Q: How does a binder grip a surface where exposed hydrophobic side chains sit among charges of both signs? That is the problem at this site on the bacterial damage-inducible protein DinB.

The target sequence is: MNFEQQIAYNSWANQLIVEAIGGSTETRTDASLLRQFGHLLHVEKEWYNRVMKVNEDTEIWPTLSYEECVDLMSKGSAVDLSEFLSILDEICSYKNSKGVEHKTKVSEILQHVIIHGQHHRAQIALLLRQKGVTPPGTDFIYFTRQT

The starting minibinder, 94 residues long, is: GLTEEELELEEELEELAELANTYFDEFLAFVKKVAKGSEGEVDLDAIESKAEELYKEFEKKFKKYPKVKAKYPGTVEEFYLVLYSIAYDLVNDY

Folding the sequences together gives this model.
């Protein structure tokens, strides 16, 4: 598995989605779109915090404005998943949402974050289509064709 | 500038977004309370009943937004999808 490529794909796909959400007043203010995208971003942050041992409470279904979503993706605020690359074989110990202890390999957590991101980007694409917006193509194969 | 019709649509969108977020926050708080109060099993009937209540309330109030309804008739279904997603995450685990 080329995790460096997968991380780059994830960032590229999220950027396409945030730009599509920002393309009109209707999409930029839509509560359902923003709740799904805010969820996607905060789940990445929660897993980052678990792996990197950042002691922070993360609401995984936040209320975020479009501008707050953009700020979360900015260089100064965005979690850097590439920090996982040097510890892919390590085991992360964490408590799940119900307080139960789990141990998961960092590479599997990273794979989960990538898959989870595309799951919610697909839901966002459906919402964009229903609002008359042609959703961006975020399939991994499209990313590979740009090189 | 925006036409009068476009301004009215934007006003409806803003009001509807505030309404939807109020219900999302209410539902999120409810599910957290139900999940936290359960030692081993979550009361799924309570969560389902709350989701149905908020869905019906949102659907009823959505009728007050005729410009959004005409342009985006799937809005109520999109609202329910988010409620379902919130419930799924908090009933299971993450």
């Amino acid at each position: 598995m080329n995790f460096e490529q997968q991380i780059a794909y994830n960032s590229w796909a999220n950027q396409l989605i945030v730009e599509a959400i920002g393309g009109s007043t209707e999409t930029r203010t839509d509560a359902s779109l923003l709740r799904q995208f805010g969820h996607l971003l905060h789940v990445e942050k929660e897993w980052y915090n678990r792996v990197m041992k950042v002691n922070e409470d993360t609401e995984i279904w936040p209320t975020l404005s479009y501008e707050e979503c953009v700020d979360l993706m900015s260089k100064g605020s965005a979690v850097d998943l590439s920090e996982f690359l040097s510890i892919l074989d390590e085991i992360c110990s964490y408590k799940n949402s119900k307080g139960v202890e789990h141990k998961t390999k960092v590479s599997e957590i990273l794979q989960h974050v990538i898959i989870h991101g595309q799951h919610h980007r697909a839901q966002i694409a459906l919402l964009l289509r229903q609002k008359g917006v042609t959703p961006p193509g975020t399939d991994f194969i499209y990313f590979t064709r740009q090189t | 500038g925006l036409t009068e019709e476009e301004l009215e649509l934007e006003e409806e969108l803003e009001e509807l977004a505030e309404l939807a977020n109020t219900y999302f926050d209410e539902f999120l708080a409810f599910v957290k309370k139900v999940a936290k109060g359960s030692e081993g099993e979550v009361d799924l009937d309570a969560i389902e009943s709350k989701a149905e209540e908020l869905y019906k309330e949102f659907e009823k109030k959505f009728k007050k937004y005729p410009k959004v309804k005409a342009k985006y008739p799937g809005t109520v279904e999109e609202f329910y999808l988010v409620l379902y997603s919130i419930a799924y995450d908090l009933v299971n685990d993450y």

A: It has to cover the nonpolar patches while accommodating their polar neighbours, here mainly with its first and fourth helices. Every structure and binding outcome is predicted, and none is measured.

Q: In helix 4, binder E78 touches target L127 and Q130 and forms a salt bridge with K131, but lies near D30. What does E78S do?

A: It outperforms the starting design in silico and becomes the baseline. S78 hydrogen-bonds to target Q130, and binder L81 settles against target L126 and L127. Relief from the nearby negative charge, along with this new packing, probably outweighs the lost salt bridge.

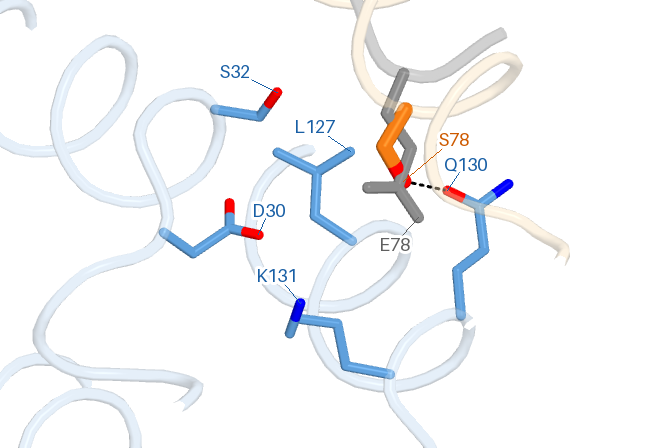
Binder E78S is shown near target D30, L127, Q130 and K131, with the old side chain gray, the new one orange and target residues blue. Each close-up shows one of several predicted models, with close polar atoms joined by dashes; only those that persist from model to model count as bonds in the text.

Q: Binder D25, in helix 1, pairs with target R35, while binder S85, in helix 4, hydrogen-bonds to target Q36 and Q123 and touches W61. What about D25T with S85N?

A: The design is level with the baseline, so neither is kept. T25 exchanges the salt bridge for a hydrogen bond, and N85 retains serine's partners. Similar polar contacts may explain the similar result.

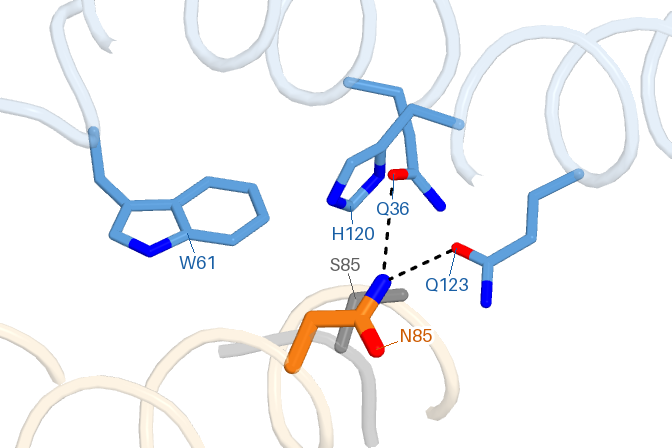
Binder S85N is shown with target Q36, W61, H120 and Q123.

Q: Binder L9, in helix 1, grazes target E26, and the binder's loop residue Y72 rests on target E26 and K131. How does L9F with Y72H fare?

A: This pair outperforms the baseline in silico, and both carry forward. F9 lies against target E26, H72 hydrogen-bonds to it while still touching K131, and binder K71 adds packing there. Surrounding that glutamate more fully seems useful, though neither replacement can take sole credit.

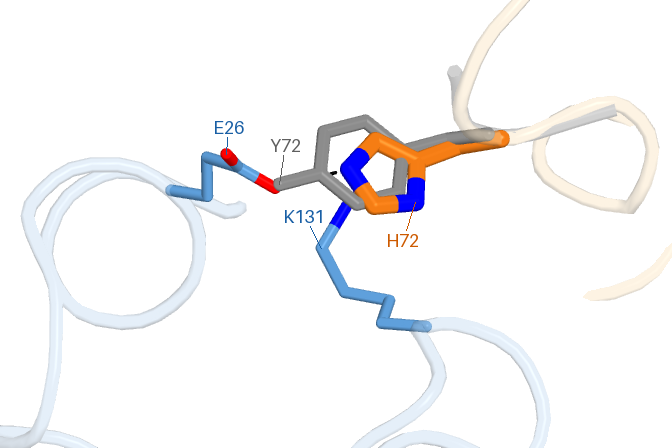
Binder Y72H is shown beside target E26 and K131.

Q: The binder's terminal Y94 touches target I60 and S97, with backbone hydrogen bonds to R50 and S97. What happens with Y94E?

A: The prediction hardly moves, and Y94 stays. E94 makes backbone hydrogen bonds with target N96 and H102, while binder D93 trades its salt bridge to target K98 for a hydrogen bond to S97. The tail apparently has alternative arrangements of similar value.

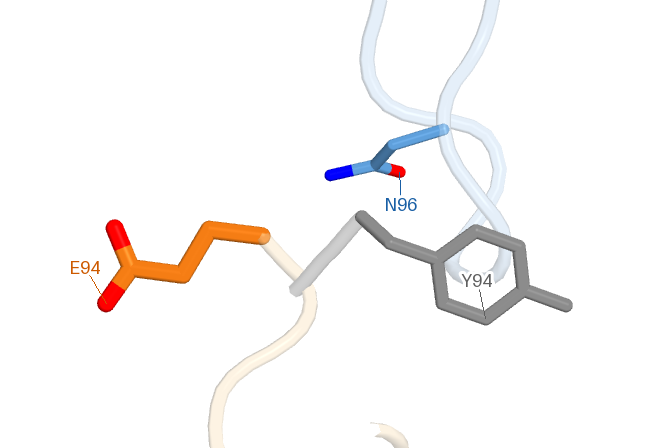
Binder Y94E is shown near target N96, with the old binder overlaid on the new pose.

Q: Binder L28, in helix 1, sits against target W61, and binder H72 contacts target E26 and K131. What follows from L28E with H72Y?

A: In silico, the design underperforms by a wide margin and is dropped. E28 still touches target W61 but brings a negative charge near E59, which loses its salt bridge with binder K32. Hydrogen bonds to target T63 and E26 also disappear. Repulsion is a plausible cause, compounded by the return to tyrosine.

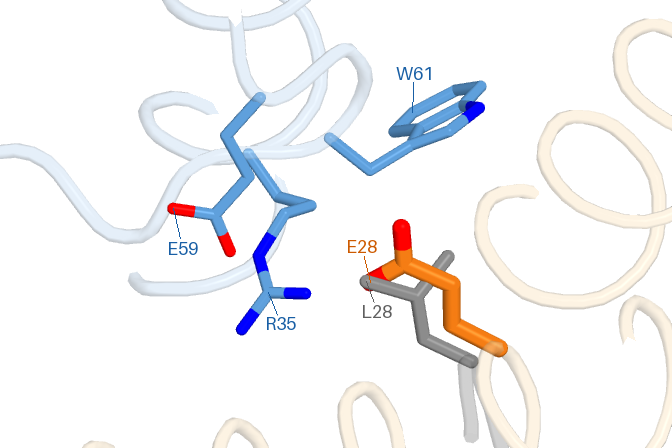
Binder L28E is shown with target R35, E59 and W61.

Q: Binder A35, in helix 1, only just reaches target K98. What does A35Y change?

A: The outcome is essentially a tie, so alanine remains. Y35 packs and hydrogen-bonds with target S97 and K98, and binder S38 also bonds to that lysine. However, binder D93 loses its salt bridge there, so gains and losses may cancel.

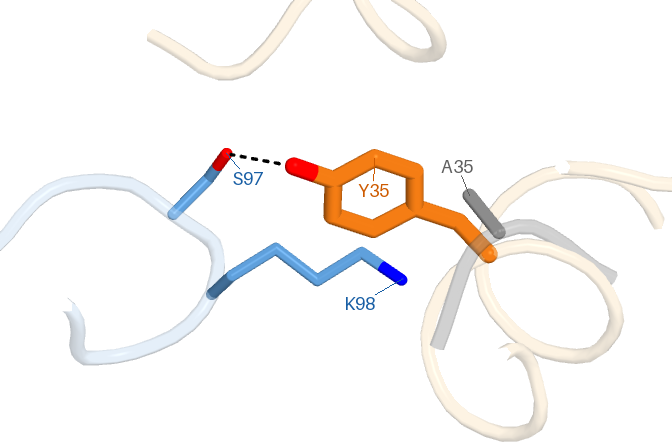
Binder A35Y is shown beside target S97 and K98.

Q: In helix 4, binder F79 brushes target S32, while binder S85 bonds to target Q36 and Q123. How about F79R with S85T?

A: It heavily underperforms the baseline in silico, and both are discarded. R79 gains a salt bridge to target D30 and a hydrogen bond to S32, while T85 keeps the bond to Q123 but loses Q36. These contacts hardly explain so large a drop. Removing the phenylalanine might disturb the binder's own packing.

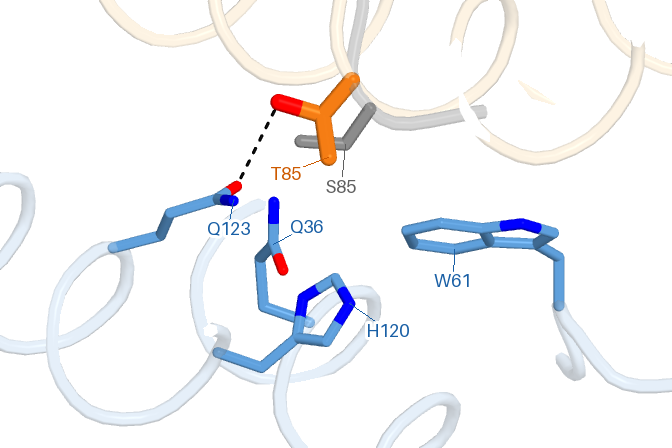
Binder S85T is shown among target Q36, W61, H120 and Q123.

Q: Binder F24, in helix 1, covers target A31, S32 and R35. What is the effect of F24K?

A: This single replacement underperforms severely in silico, so F24 stays. K24 hydrogen-bonds to target S32 and the backbone of A31, but the ring's packing is gone. A flexible, charged chain is probably a poor substitute for a broad nonpolar face, especially near an arginine.

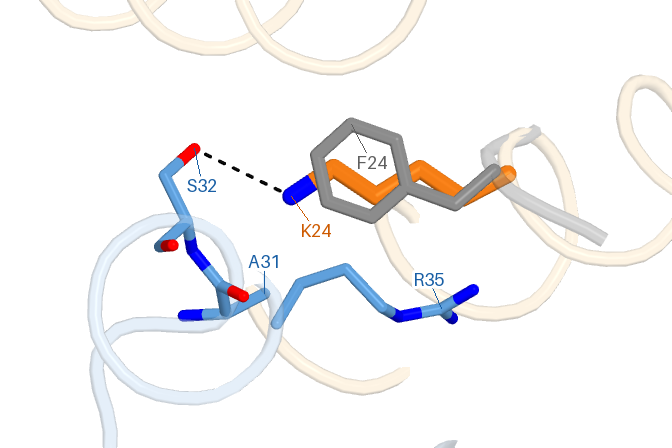
Binder F24K is shown against target A31, S32 and R35.

Q: Binder L13, in helix 1, touches target E26, and D93 in the binder's tail pairs with target K98. What do L13K and D93Q give?

A: They give a design that underperforms in silico and is set aside. K13 adds a hydrogen bond to target T25, and Q93 bonds to target N96 but cannot form the salt bridge. Other designs lose that bridge without evident cost, so its loss alone is an unconvincing explanation.

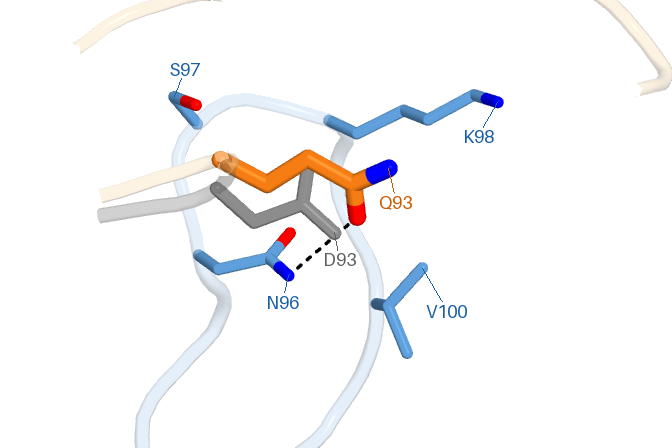
Binder D93Q is shown near target N96, S97, K98 and V100.

Q: Suppose F24W, S78E, L81F and Y94F come together. On the target, the old residues respectively meet the patch around S32, bond to Q130, touch L127, and lie on I60 and S97.

A: The combination underperforms in silico, leaving the baseline unchanged. W24 covers the same patch, F81 shifts to target Q123, and F94 reaches target V43, E46 and W47. E78 regains target K131 but again approaches D30, and hydrogen bonds to target T63, Q123 and Q130 vanish. Those polar costs may outweigh the added packing, but no replacement is isolated.

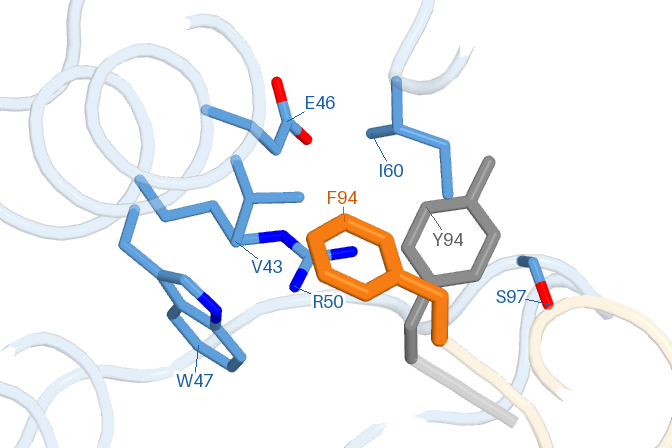
Binder Y94F is shown with target V43, E46, W47, R50, I60 and S97.

Q: Binder F9 rests on target E26, and binder S78 bonds to target Q130. What about F9L with S78T?

A: Against the baseline, this design underperforms in silico, and neither is adopted. L9 scarcely reaches target E26, which also loses its hydrogen bond from binder H72. T78 presses on target L127 and Q130 without serine's hydrogen bond. Either site could account for the decline.

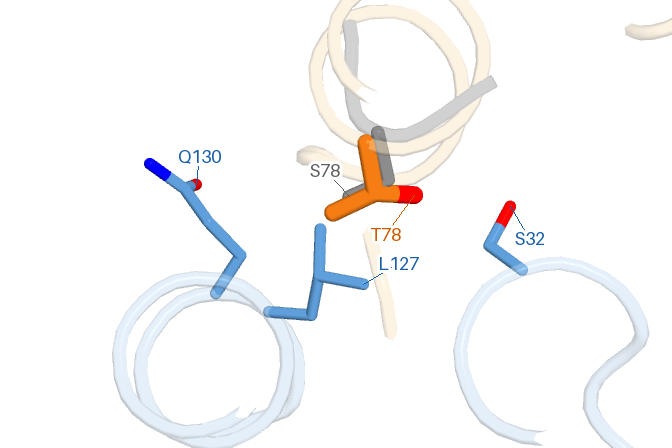
Binder S78T is shown near target S32, L127 and Q130.

Q: Binder L28 and D89 both touch target W61, with D89 hydrogen-bonding from helix 4 to target H39 and W61. How do L28Y and D89F fare?

A: Together they underperform in silico and are not retained. Y28 bonds to target E59 and the I60 backbone, while F89 contacts target H39, V43, I60 and W61. Phenylalanine cannot supply aspartate's hydrogen bonds and may cover polar groups left without partners, though the tyrosine could also contribute.

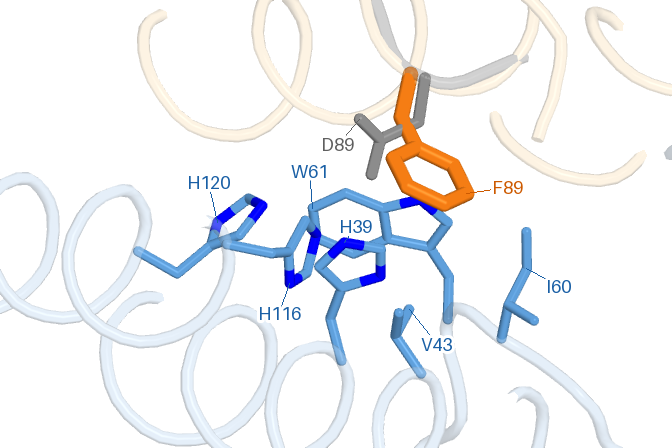
Binder D89F is shown among target H39, V43, I60 and W61.

Q: Consider E8L, L16V, L28I and G74L. Binder E8 and L16, in helix 1, make no lasting target contact, L28 meets target W61, and the binder's loop residue G74 skims target Q130.

A: The design outperforms the baseline in silico, and all four carry forward. L74 now lies against target Q130, and I28 stays on target W61. Binder V82 and L90 gain packing with target L127 and I60, respectively. Broader nonpolar coverage may help, although L8 and V16, still without steady target partners, could act through the fold.

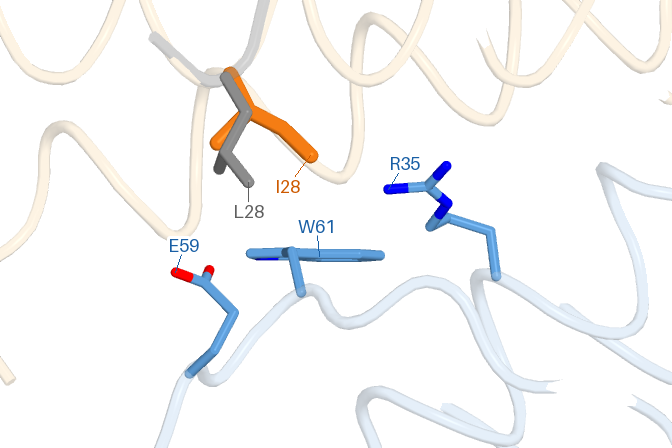
Binder L28I is shown with target R35, E59 and W61.

Q: Binder A35 still only grazes target K98. What does A35Y do on this baseline?

A: Again it makes no appreciable difference and is left out. Y35 hydrogen-bonds with target S97 and K98 and leans on the lysine. These bonds may merely replace ones that water would provide.

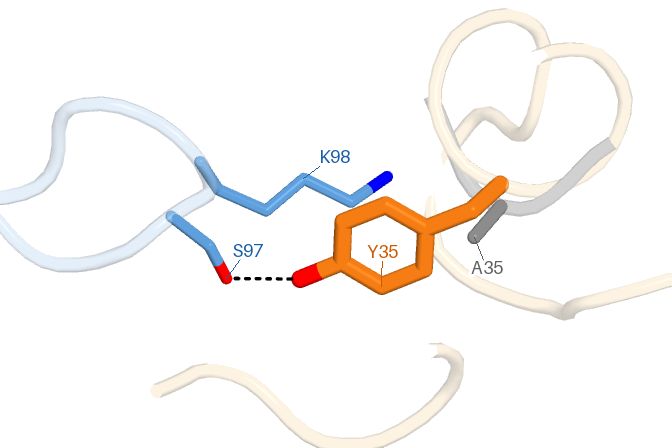
Binder A35Y is shown next to target S97 and K98.

Q: What about V42D, L81I, S85L and I86Y? The binder's loop residue V42 brushes target K98. In helix 4, the other three respectively touch target L126, bond to Q36 and Q123, and rest on W61.

A: In silico it underperforms greatly, and the baseline stands. D42 has no stable target partner, I81 only skims target Q130, and L85 touches target Q123 without hydrogen bonding. Y86 spans target R35 and W61, while binder V82 loses target R35 and binder D89 loses target H39. Added bulk may disrupt this helix's polar contacts, but the blame cannot be assigned to one replacement.

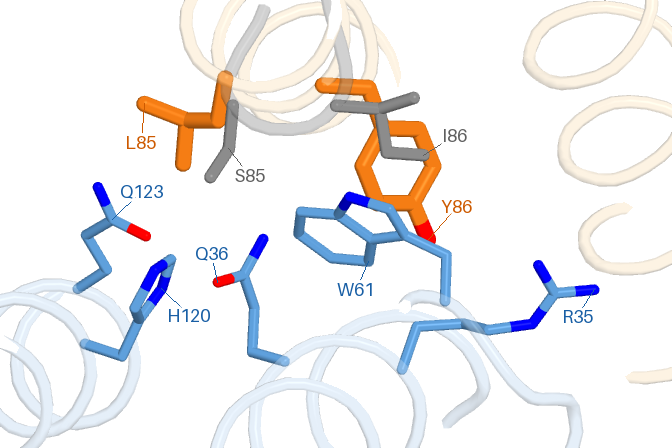
Binder S85L and I86Y are shown with target R35, Q36, W61, H120 and Q123.

Q: Which design is best overall?

A: The one carrying E8L, L9F, L16V, L28I, Y72H, G74L and E78S far outperforms the start in silico, and its interface is confidently predicted.

Its sequence is: GLTEEELLFEEELEEVAELANTYFDEFIAFVKKVAKGSEGEVDLDAIESKAEELYKEFEKKFKKYPKVKAKHPLTVESFYLVLYSIAYDLVNDY

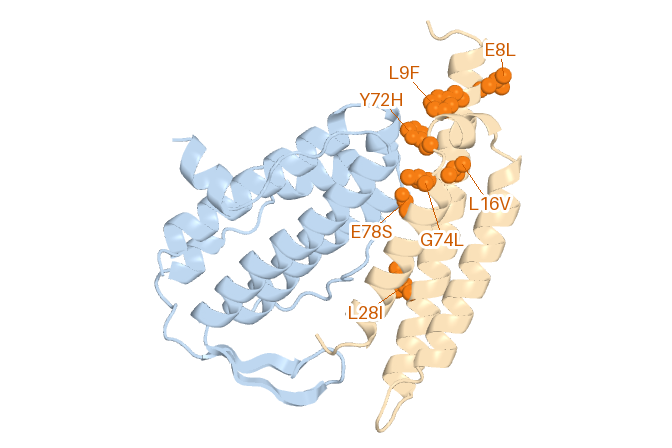
The whole final complex is shown with the target pale blue, the binder pale orange and side chains that differ from the start as orange spheres.

Q: What does this target want from a binder?

A: The predictions favor nonpolar cover interspersed with well-placed polar groups. Binder position 24 suits an aromatic ring over target A31, S32 and R35. Aliphatic residues at binder positions 28, 86 and 90 surround target W61, while those at 74, 81 and 82 cover target Q130, L126 and L127.

The favored polar groups are compact: binder S78 for target Q130, a hydrogen-bonding residue such as serine at 85 for target Q36 and Q123, and binder D89 for target H39. Binder F9 and H72 together enclose target E26, and binder D25 and K32 complement the charges of target R35 and E59. Binder positions 35 and 94 appear more tolerant.

The predictions disfavor lysine at binder position 24 and glutamate near target D30. With less certainty, because the replacements come in groups, they also argue against an acid beside target E59 and against hydrophobic side chains that erase the hydrogen bonds at binder positions 85 and 89.